User: What surface does this minibinder cover on its target, an ABC transporter ATP-binding protein from Vibrionaceae?

Target: METLIQAHQLGKSYGRYRALMGVDLHIQAGQVLGLLGHNGAGKSTLIKSLLGSHPYDGQLQVFGLDPQKHRVTIVRDLAYISDAALLPEWMTVKQIIQYMAGLHPKFDAMRAYEYLAQTDIQPKIKIAKLSKGMKVQLHLALIMSSHARVLILDEPTLGWIYCFANAFTSN

Starting binder: NLKEIIEDFKRNLSKAKNLEEAKKAANEFHKEMFEKQLELKKELDDDDEELKDEIRYQQLKLHLDMFDAFQEFREAQQ

Modelled complex:
């Protein structure tokens, strides 16, 4: 089982505010991690650490790499997918698929269309015109079409951020 | 530039009086990011993969910054 994320005593403070207080993580391919907290700053601070976007205390490896030295390589295999409620309503379904493909190198647009073919969602329709249920279907299609090794999903209804560690495939 | 997009979002969010106005600010952020992505796609149709990857990194970072600000707004509404 491949280790995708490993943190030892990962810490981060912003002045007097301690966003991460010695976090230990060991995430292997195929595992799901839910992050629950009474404040959102710790969850997003963890994600920003994975991206190498700020200095931190402790040790962190993503894909066996130091994120502060290899952030570009890591971002190729990491996908962030925001809350379904924040889907850009002015876009068509085709446009959001195009946007995701431009943002995430491992996003598989053809897979997204295959998932949507099992629904009533037409690619030319604006997201604003989708029902709540159809917006959930679109959101899931976008998630399932990301072949990144780590998927970060925001689920604000429960105050969770989920990290999916996809199993490595030989494809 | 990409910094202006997040600064515009934060400015619009500071003026939002409810969740619906905050969502409109997030929609504008996505519109500006999408338009920037299309503009850069035309300009980066050369073979500079390293620059393309750096731009993707910056876009992902800005999405996280937008998410942070939006969640702070959402929590303050409770």
């Amino acid at each position: 089982m491949e280790t995708l994320i490993q943190a030892h005593q990962l810490g981060k403070s912003y002045g007097r505010y301690r966003a991460l207080m010695g976090v230990d993580l060991h995430i292997q391919a195929g595992q799901v991690l839910g992050l629950l907290g009474h404040n959102g700053a710790g969850k997003s601070t963890l994600i920003k650490s994975l991206l190498g976007s700020h200095p931190y205390d402790g040790q962190l490896q993503v894909f066996g790499l130091d994120p502060q030295k290899h952030r570009v390589t890591i971002v190729r295999d990491l996908a962030y997918i925001s809350d379904a409620a924040l889907l850009p309503e002015w876009m068509t379904v085709k446009q959001i698929i195009q946007y995701m493909a431009g943002l995430h190198p491992k996003f598989d647009a053809m897979r997204a269309y295959e998932y949507l073919a099992q629904t009533d969602i037409q690619p030319k329709i604006k997201i604003a015109k989708l029902s709540k249920g159809m917006k959930v279907q679109l959101h899931l299609a976008l998630i399932m079409s990301s072949h990144a090794r780590v998927l970060i999903l925001d689920e604000p209804t429960l105050g969770w951020i989920y990290c999916f560690a996809n199993a490595f495939t030989s494809n | 530039n990409l910094k202006e997009i997040i600064e515009d979002f934060k400015r619009n969010l500071s003026k939002a009086k409810n969740l619906e106005e905050a969502k409109k600010a997030a929609n504008e952020f996505h519109k500006e990011m999408f338009e920037k992505q299309l503009e850069l796609k035309k300009e980066l149709d050369d073979d500079d993969e390293e620059l393309k990857d750096e731009i993707r990194y910056q876009q992902l970072k800005l999405h996280l910054d937008m998410f942070d600000a939006f969640q702070e707004f959402r929590e303050a509404q409770q």

Expert: Binder helix 2 covers a largely nonpolar patch around target Trp90 and Tyr99. Helix 3 crosses target Leu51, Val75, Tyr80 and Leu103, bordered by charged Lys48, Arg71 and Asp83. All structures and binding effects here are computed, not measured. Each mutant is built on the template, the best design so far.

User: What does p.Phe34Tyr + p.Glu54Asp + p.Tyr57Met do to the binder?

Expert: Phe34 rests on target Trp90, Met91, Gln95 and Tyr99, Glu54 pairs with Arg71, and Tyr57 hydrogen-bonds to the Leu51 and Ser53 backbones. The mutant underperforms in silico. Shorter Asp54 loses the salt bridge and Met57 the hydrogen bonds, either of which may contribute.

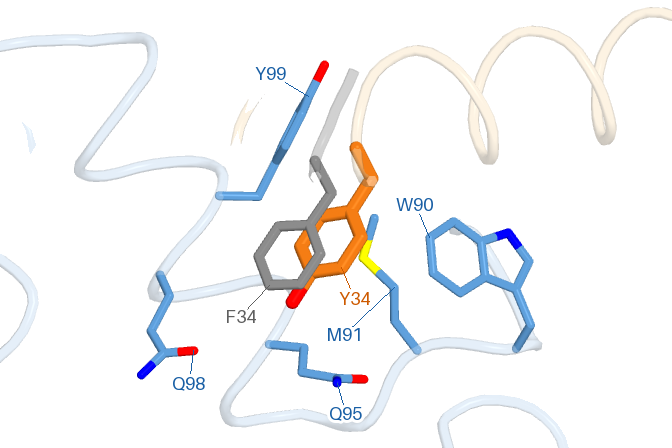
Binder p.Phe34Tyr near target Trp90 and Tyr99, with the old side chain gray, the new orange and target residues blue. Each close-up shows one of several predicted models, with close polar atoms joined by dashes; the description keeps to bonds found in a majority of the models.

User: And p.Phe67His + p.Glu75Ala?

Expert: Phe67 contacts target Tyr80, Asp154 and Ile161, while Glu75 grazes Asn39 and Gly40. Predicted binding is unchanged. His67 keeps only target Tyr80 and Ala75 has no partner, suggesting the other contacts are dispensable.

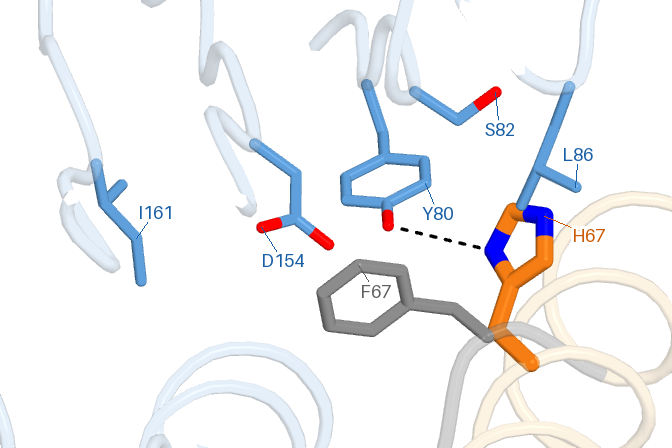
Binder p.Phe67His near target Tyr80, Asp154 and Ile161.

User: What about p.Arg56Leu + p.Arg74Gly?

Expert: Arg56 hydrogen-bonds to the target's Gly102 backbone, and Arg74 pairs with Asp83. Predicted binding is weaker. The binder cannot be placed reliably, so blaming lost polar contacts or a helix loosened by glycine is conjecture.

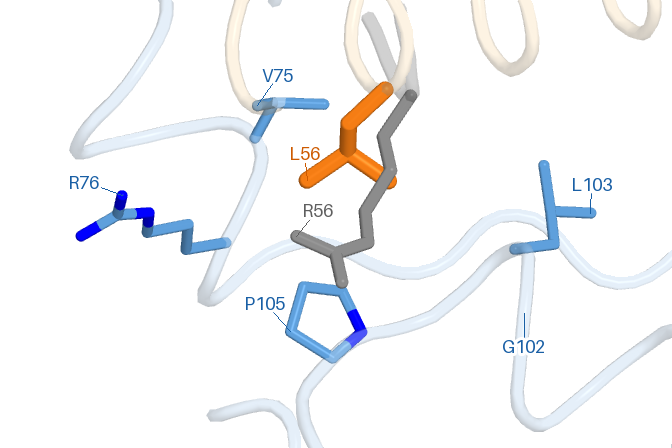
Binder p.Arg56Leu with target Gly102, Leu103 and Pro105.

User: How does p.Met33Arg + p.Asp68Asn fare?

Expert: Met33 lies against target Tyr99, and Asp68 bonds with Ser44 and Lys48. Predicted affinity falls. No dependable placement emerges, though charging a nonpolar contact or neutralizing a salt bridge could be costly.

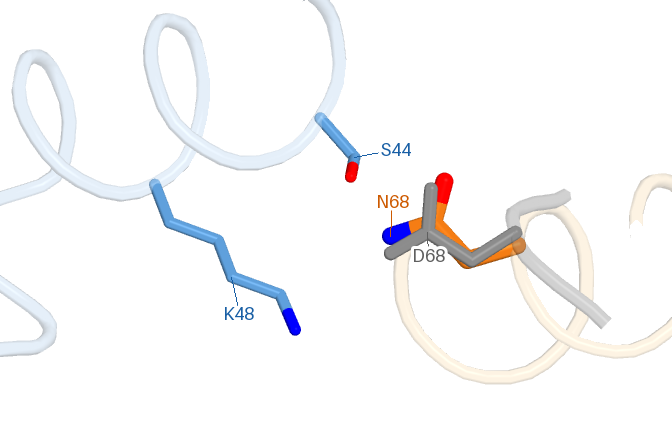
Binder p.Asp68Asn with target Ser44 and Lys48.

User: And p.Lys31Gln + p.Gln37Glu + p.Phe67Asn?

Expert: Lys31 touches target Trp90, Gln37 hydrogen-bonds to the Tyr99 backbone, and Phe67 sits by Tyr80 and Asp154. Predicted binding stays about level. Glu37 loses its hydrogen bond while Asn67 gains one to target Asp154, perhaps an even trade.

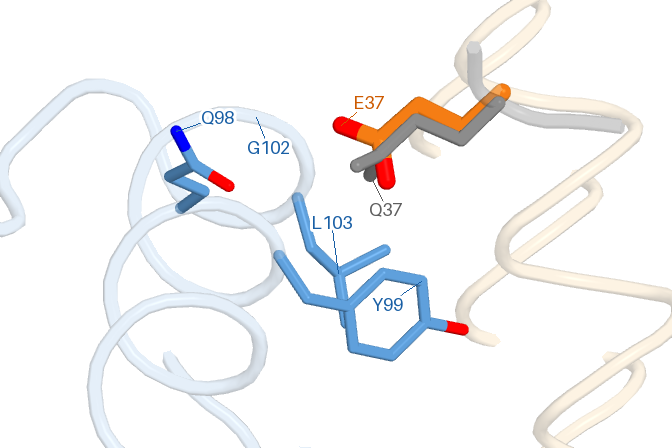
Binder p.Gln37Glu near target Tyr99 and Gly102.

User: What happens with p.Asp53Asn + p.Arg56Asn + p.Tyr57Lys?

Expert: Asp53 pairs with target Arg76, while Arg56 and Tyr57 hydrogen-bond to the target's backbone. Predicted affinity holds steady. The binder shifts, with Asn56 bonding to the target's Leu103 backbone and Lys57 touching Val72, which may offset the losses.

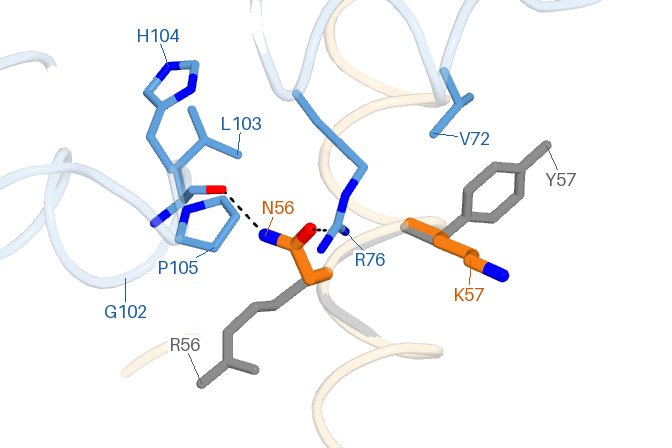
Binder p.Arg56Asn + p.Tyr57Lys near target Val72 and Leu103, with the old binder overlaid on the new placement.

User: And p.Gln37Leu + p.Leu60Ile?

Expert: Gln37 meets target Tyr99 and Gly102, and Leu60 nestles among Val75, Leu103 and His104. This mutant outperforms the start in silico and becomes the template. Leu37 keeps target Tyr99 without the hydrogen bond, and Ile60 reaches Leu51 and Tyr80. Better nonpolar fit at either site is plausible.

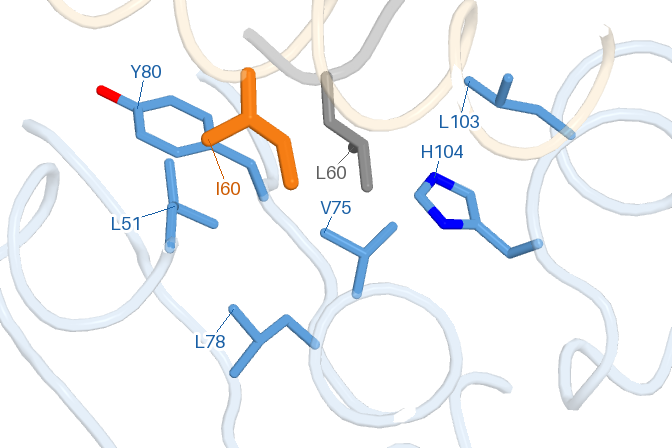
Binder p.Leu60Ile near target Leu51, Val75 and Tyr80.

User: What about p.Leu37Ile + p.Lys41Asp + p.Phe70Asn?

Expert: Leu37 contacts target Tyr99, Lys41 meets Gly102, and Phe70 covers Pro156 and Thr157. Predicted binding is sharply reduced. No reliable complex shows why, but the mutations remove an aromatic surface and introduce poorer helix formers, which might both matter.

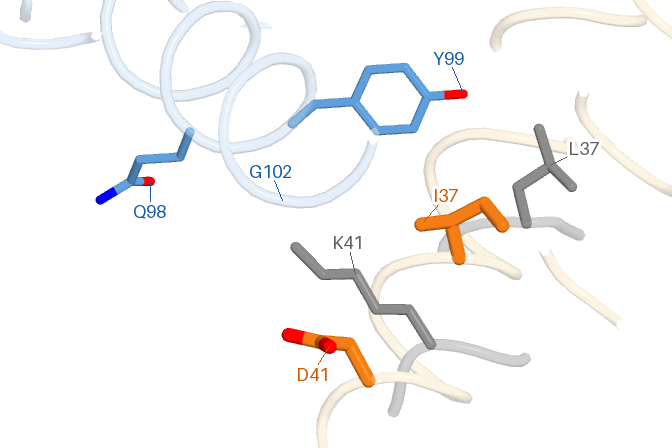
Binder p.Leu37Ile + p.Lys41Asp overlaid on the earlier placement, near target Tyr99 and Gly102.

User: And p.Asp53Gly + p.Gln59Met?

Expert: Asp53 touches target Val72 and pairs with Arg76, while Gln59 leans on Leu103. Predicted affinity rises, making this the template. Gly53 gives up the salt bridge, and Met59 stays on target Leu103. Methionine may suit that nonpolar neighbor better, though neither mutation is tested alone.

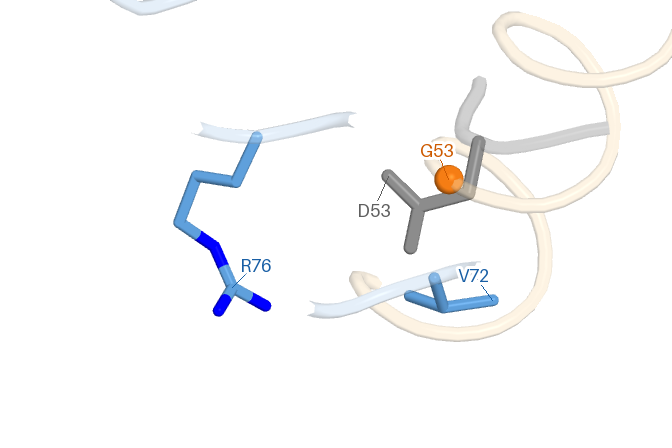
Binder p.Asp53Gly near target Val72 and Arg76.

User: How does p.Asn27Asp + p.Phe67Gln + p.Glu75Ala compare?

Expert: Asn27 hydrogen-bonds to the target's Glu89 backbone, Phe67 lies along Asp154, Pro156 and nearby residues, and Glu75 brushes His38. Predicted binding is stronger, and all three enter the template. Asp27 gains packing and a backbone hydrogen bond with target Trp90, while Gln67 touches Ser82 and Leu86 and bonds to the Asp154 backbone. These seem likelier contributors than Ala75, which has no lasting contact.

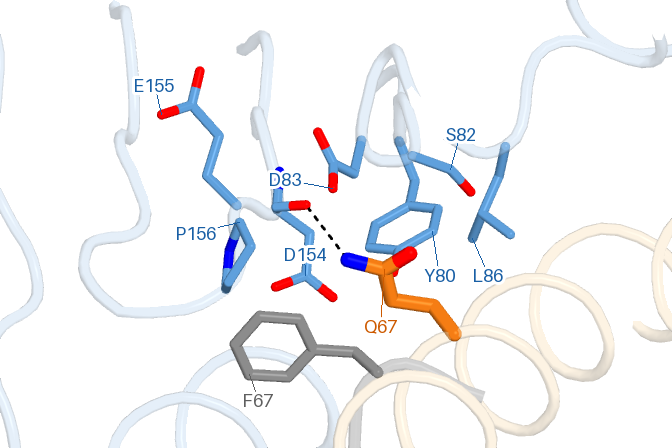
Binder p.Phe67Gln near target Ser82, Leu86 and Asp154.

User: And p.Glu20Lys + p.Glu49Pro + p.Leu64Val?

Expert: Neither glutamate holds a target contact, while Leu64 meets target Ile47, Lys48 and Tyr80. This is a better predicted binder and the new template. Val64 adds target Leu51, perhaps fitting more neatly. Lys20 and Pro49 stay off the interface but could act through charge or helix shape.

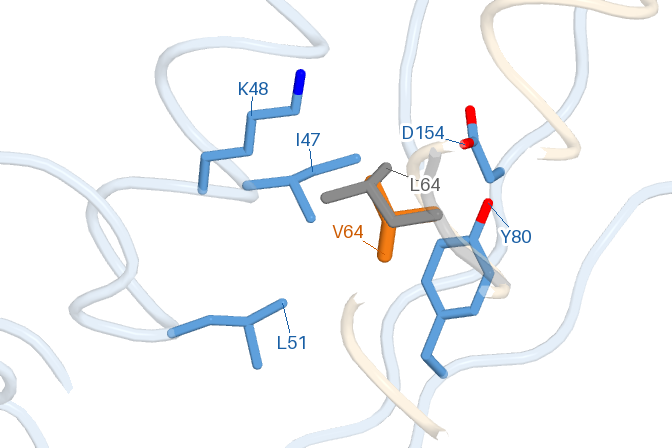
Binder p.Leu64Val near target Ile47, Leu51 and Tyr80.

User: What does p.Gln58Asp + p.Asp65Glu do?

Expert: Gln58 skims target Arg71, and Asp65 pairs with Lys48. Predicted binding is essentially unchanged, so the template stays. Both contacts disappear, possibly tolerated because binder Asp68 also pairs with target Lys48.

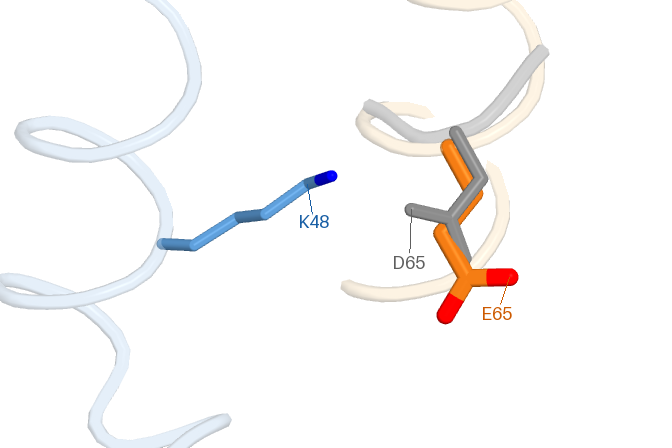
Binder p.Asp65Glu with target Lys48.

User: And p.Asp27Gln + p.Asp68Glu + p.Arg74Trp?

Expert: Asp27 rests on target Pro88 and Trp90, Asp68 pairs with Lys48, and Arg74 with Asp83. Predicted affinity falls steeply. Glu68 keeps its salt bridge, but Trp74 cannot. Gln27 bonds to the target's Leu87 and Glu89 backbones while binder Lys23 loses hold of that loop, so the cost may be shared.

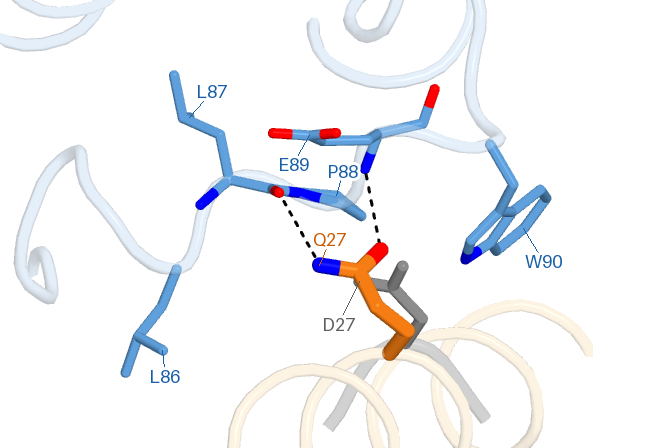
Binder p.Asp27Gln beside the target loop from Leu86 to Trp90.

User: What about p.Ile60Tyr + p.Gln71Ile?

Expert: In this template, Ile60 sits among target Val75, Leu103 and His104, and Gln71 touches Pro156. The mutant is a far poorer predicted binder. Tyr60 adds target Leu51 and Ala79, Ile71 keeps Pro156, and binder Arg74 loses its salt bridge. Despite the added contacts, tyrosine may be too bulky here.

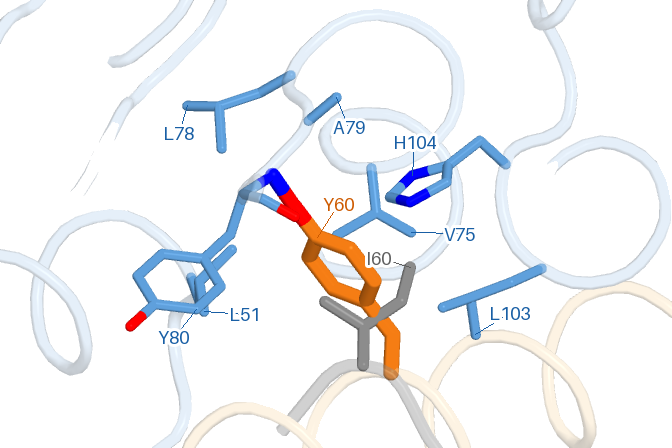
Binder p.Ile60Tyr near target Leu51, Val75 and Leu103.

User: And p.Asn1Gly + p.Ala26Val + p.Leu44Tyr?

Expert: Binder loop residues Asn1 and Leu44 have no regular target partner, and Ala26 grazes target Leu86. The mutant roughly matches the template in silico and is not kept. Val26 settles against target Leu86 while binder His30 loses it, perhaps cancelling out. Binder Arg74's salt bridge also goes, so its loss alone is unlikely to explain the earlier declines.

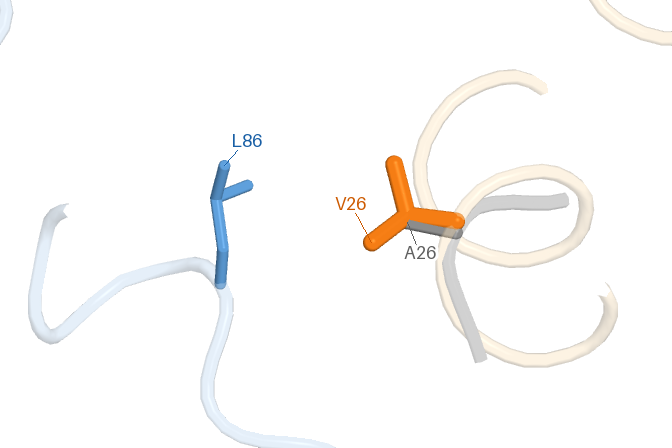
Binder p.Ala26Val with target Leu86.

User: Which design is best overall?

Expert: It carries p.Glu20Lys + p.Asn27Asp + p.Gln37Leu + p.Glu49Pro + p.Asp53Gly + p.Gln59Met + p.Leu60Ile + p.Leu64Val + p.Phe67Gln + p.Glu75Ala. It far outperforms the start in silico, with a confidently modelled interface.

Final binder: NLKEIIEDFKRNLSKAKNLKEAKKAADEFHKEMFEKLLELKKELDDDDPELKGEIRYQMIKLHVDMQDAFQEFRAAQQ

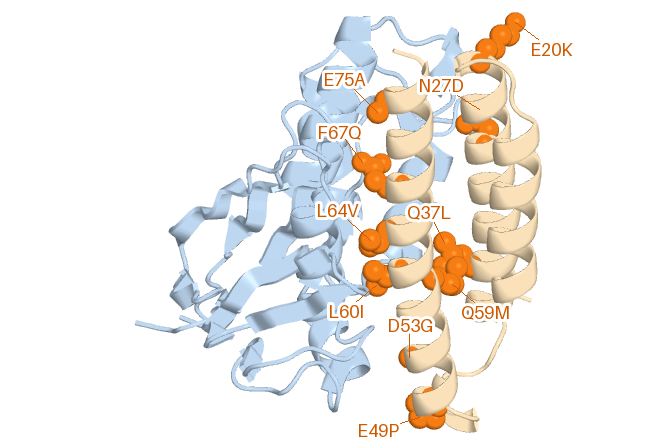
The final complex, with the target pale blue, the binder pale orange and side chains that differ from the start as orange spheres.

User: What does this target want from a binder?

Expert: The predictions favor moderately sized nonpolar side chains in the core: binder Leu37 on target Tyr99, Ile60 against Val75 and Leu103, and Val64 against Ile47, Leu51 and Tyr80. Binder Met33 and Phe34 add cover around target Tyr99, to which binder His63 hydrogen-bonds.

Around that core, they favor polar residues that combine packing with hydrogen bonds involving backbone: binder Asp27 at target Trp90, Tyr57 at Leu51 and Ser53, and Gln67 at Asp154. Binder Asp68 and Arg74 complement target Lys48 and Asp83, though several edge salt bridges appear expendable.

They disfavor combinations that put a bulky ring at binder position 60, charge position 33 while neutralizing 68, replace Arg74, or disturb Leu37, Lys41 and Phe70 together. Because the mutations come in groups, each preference for a single position remains an inference.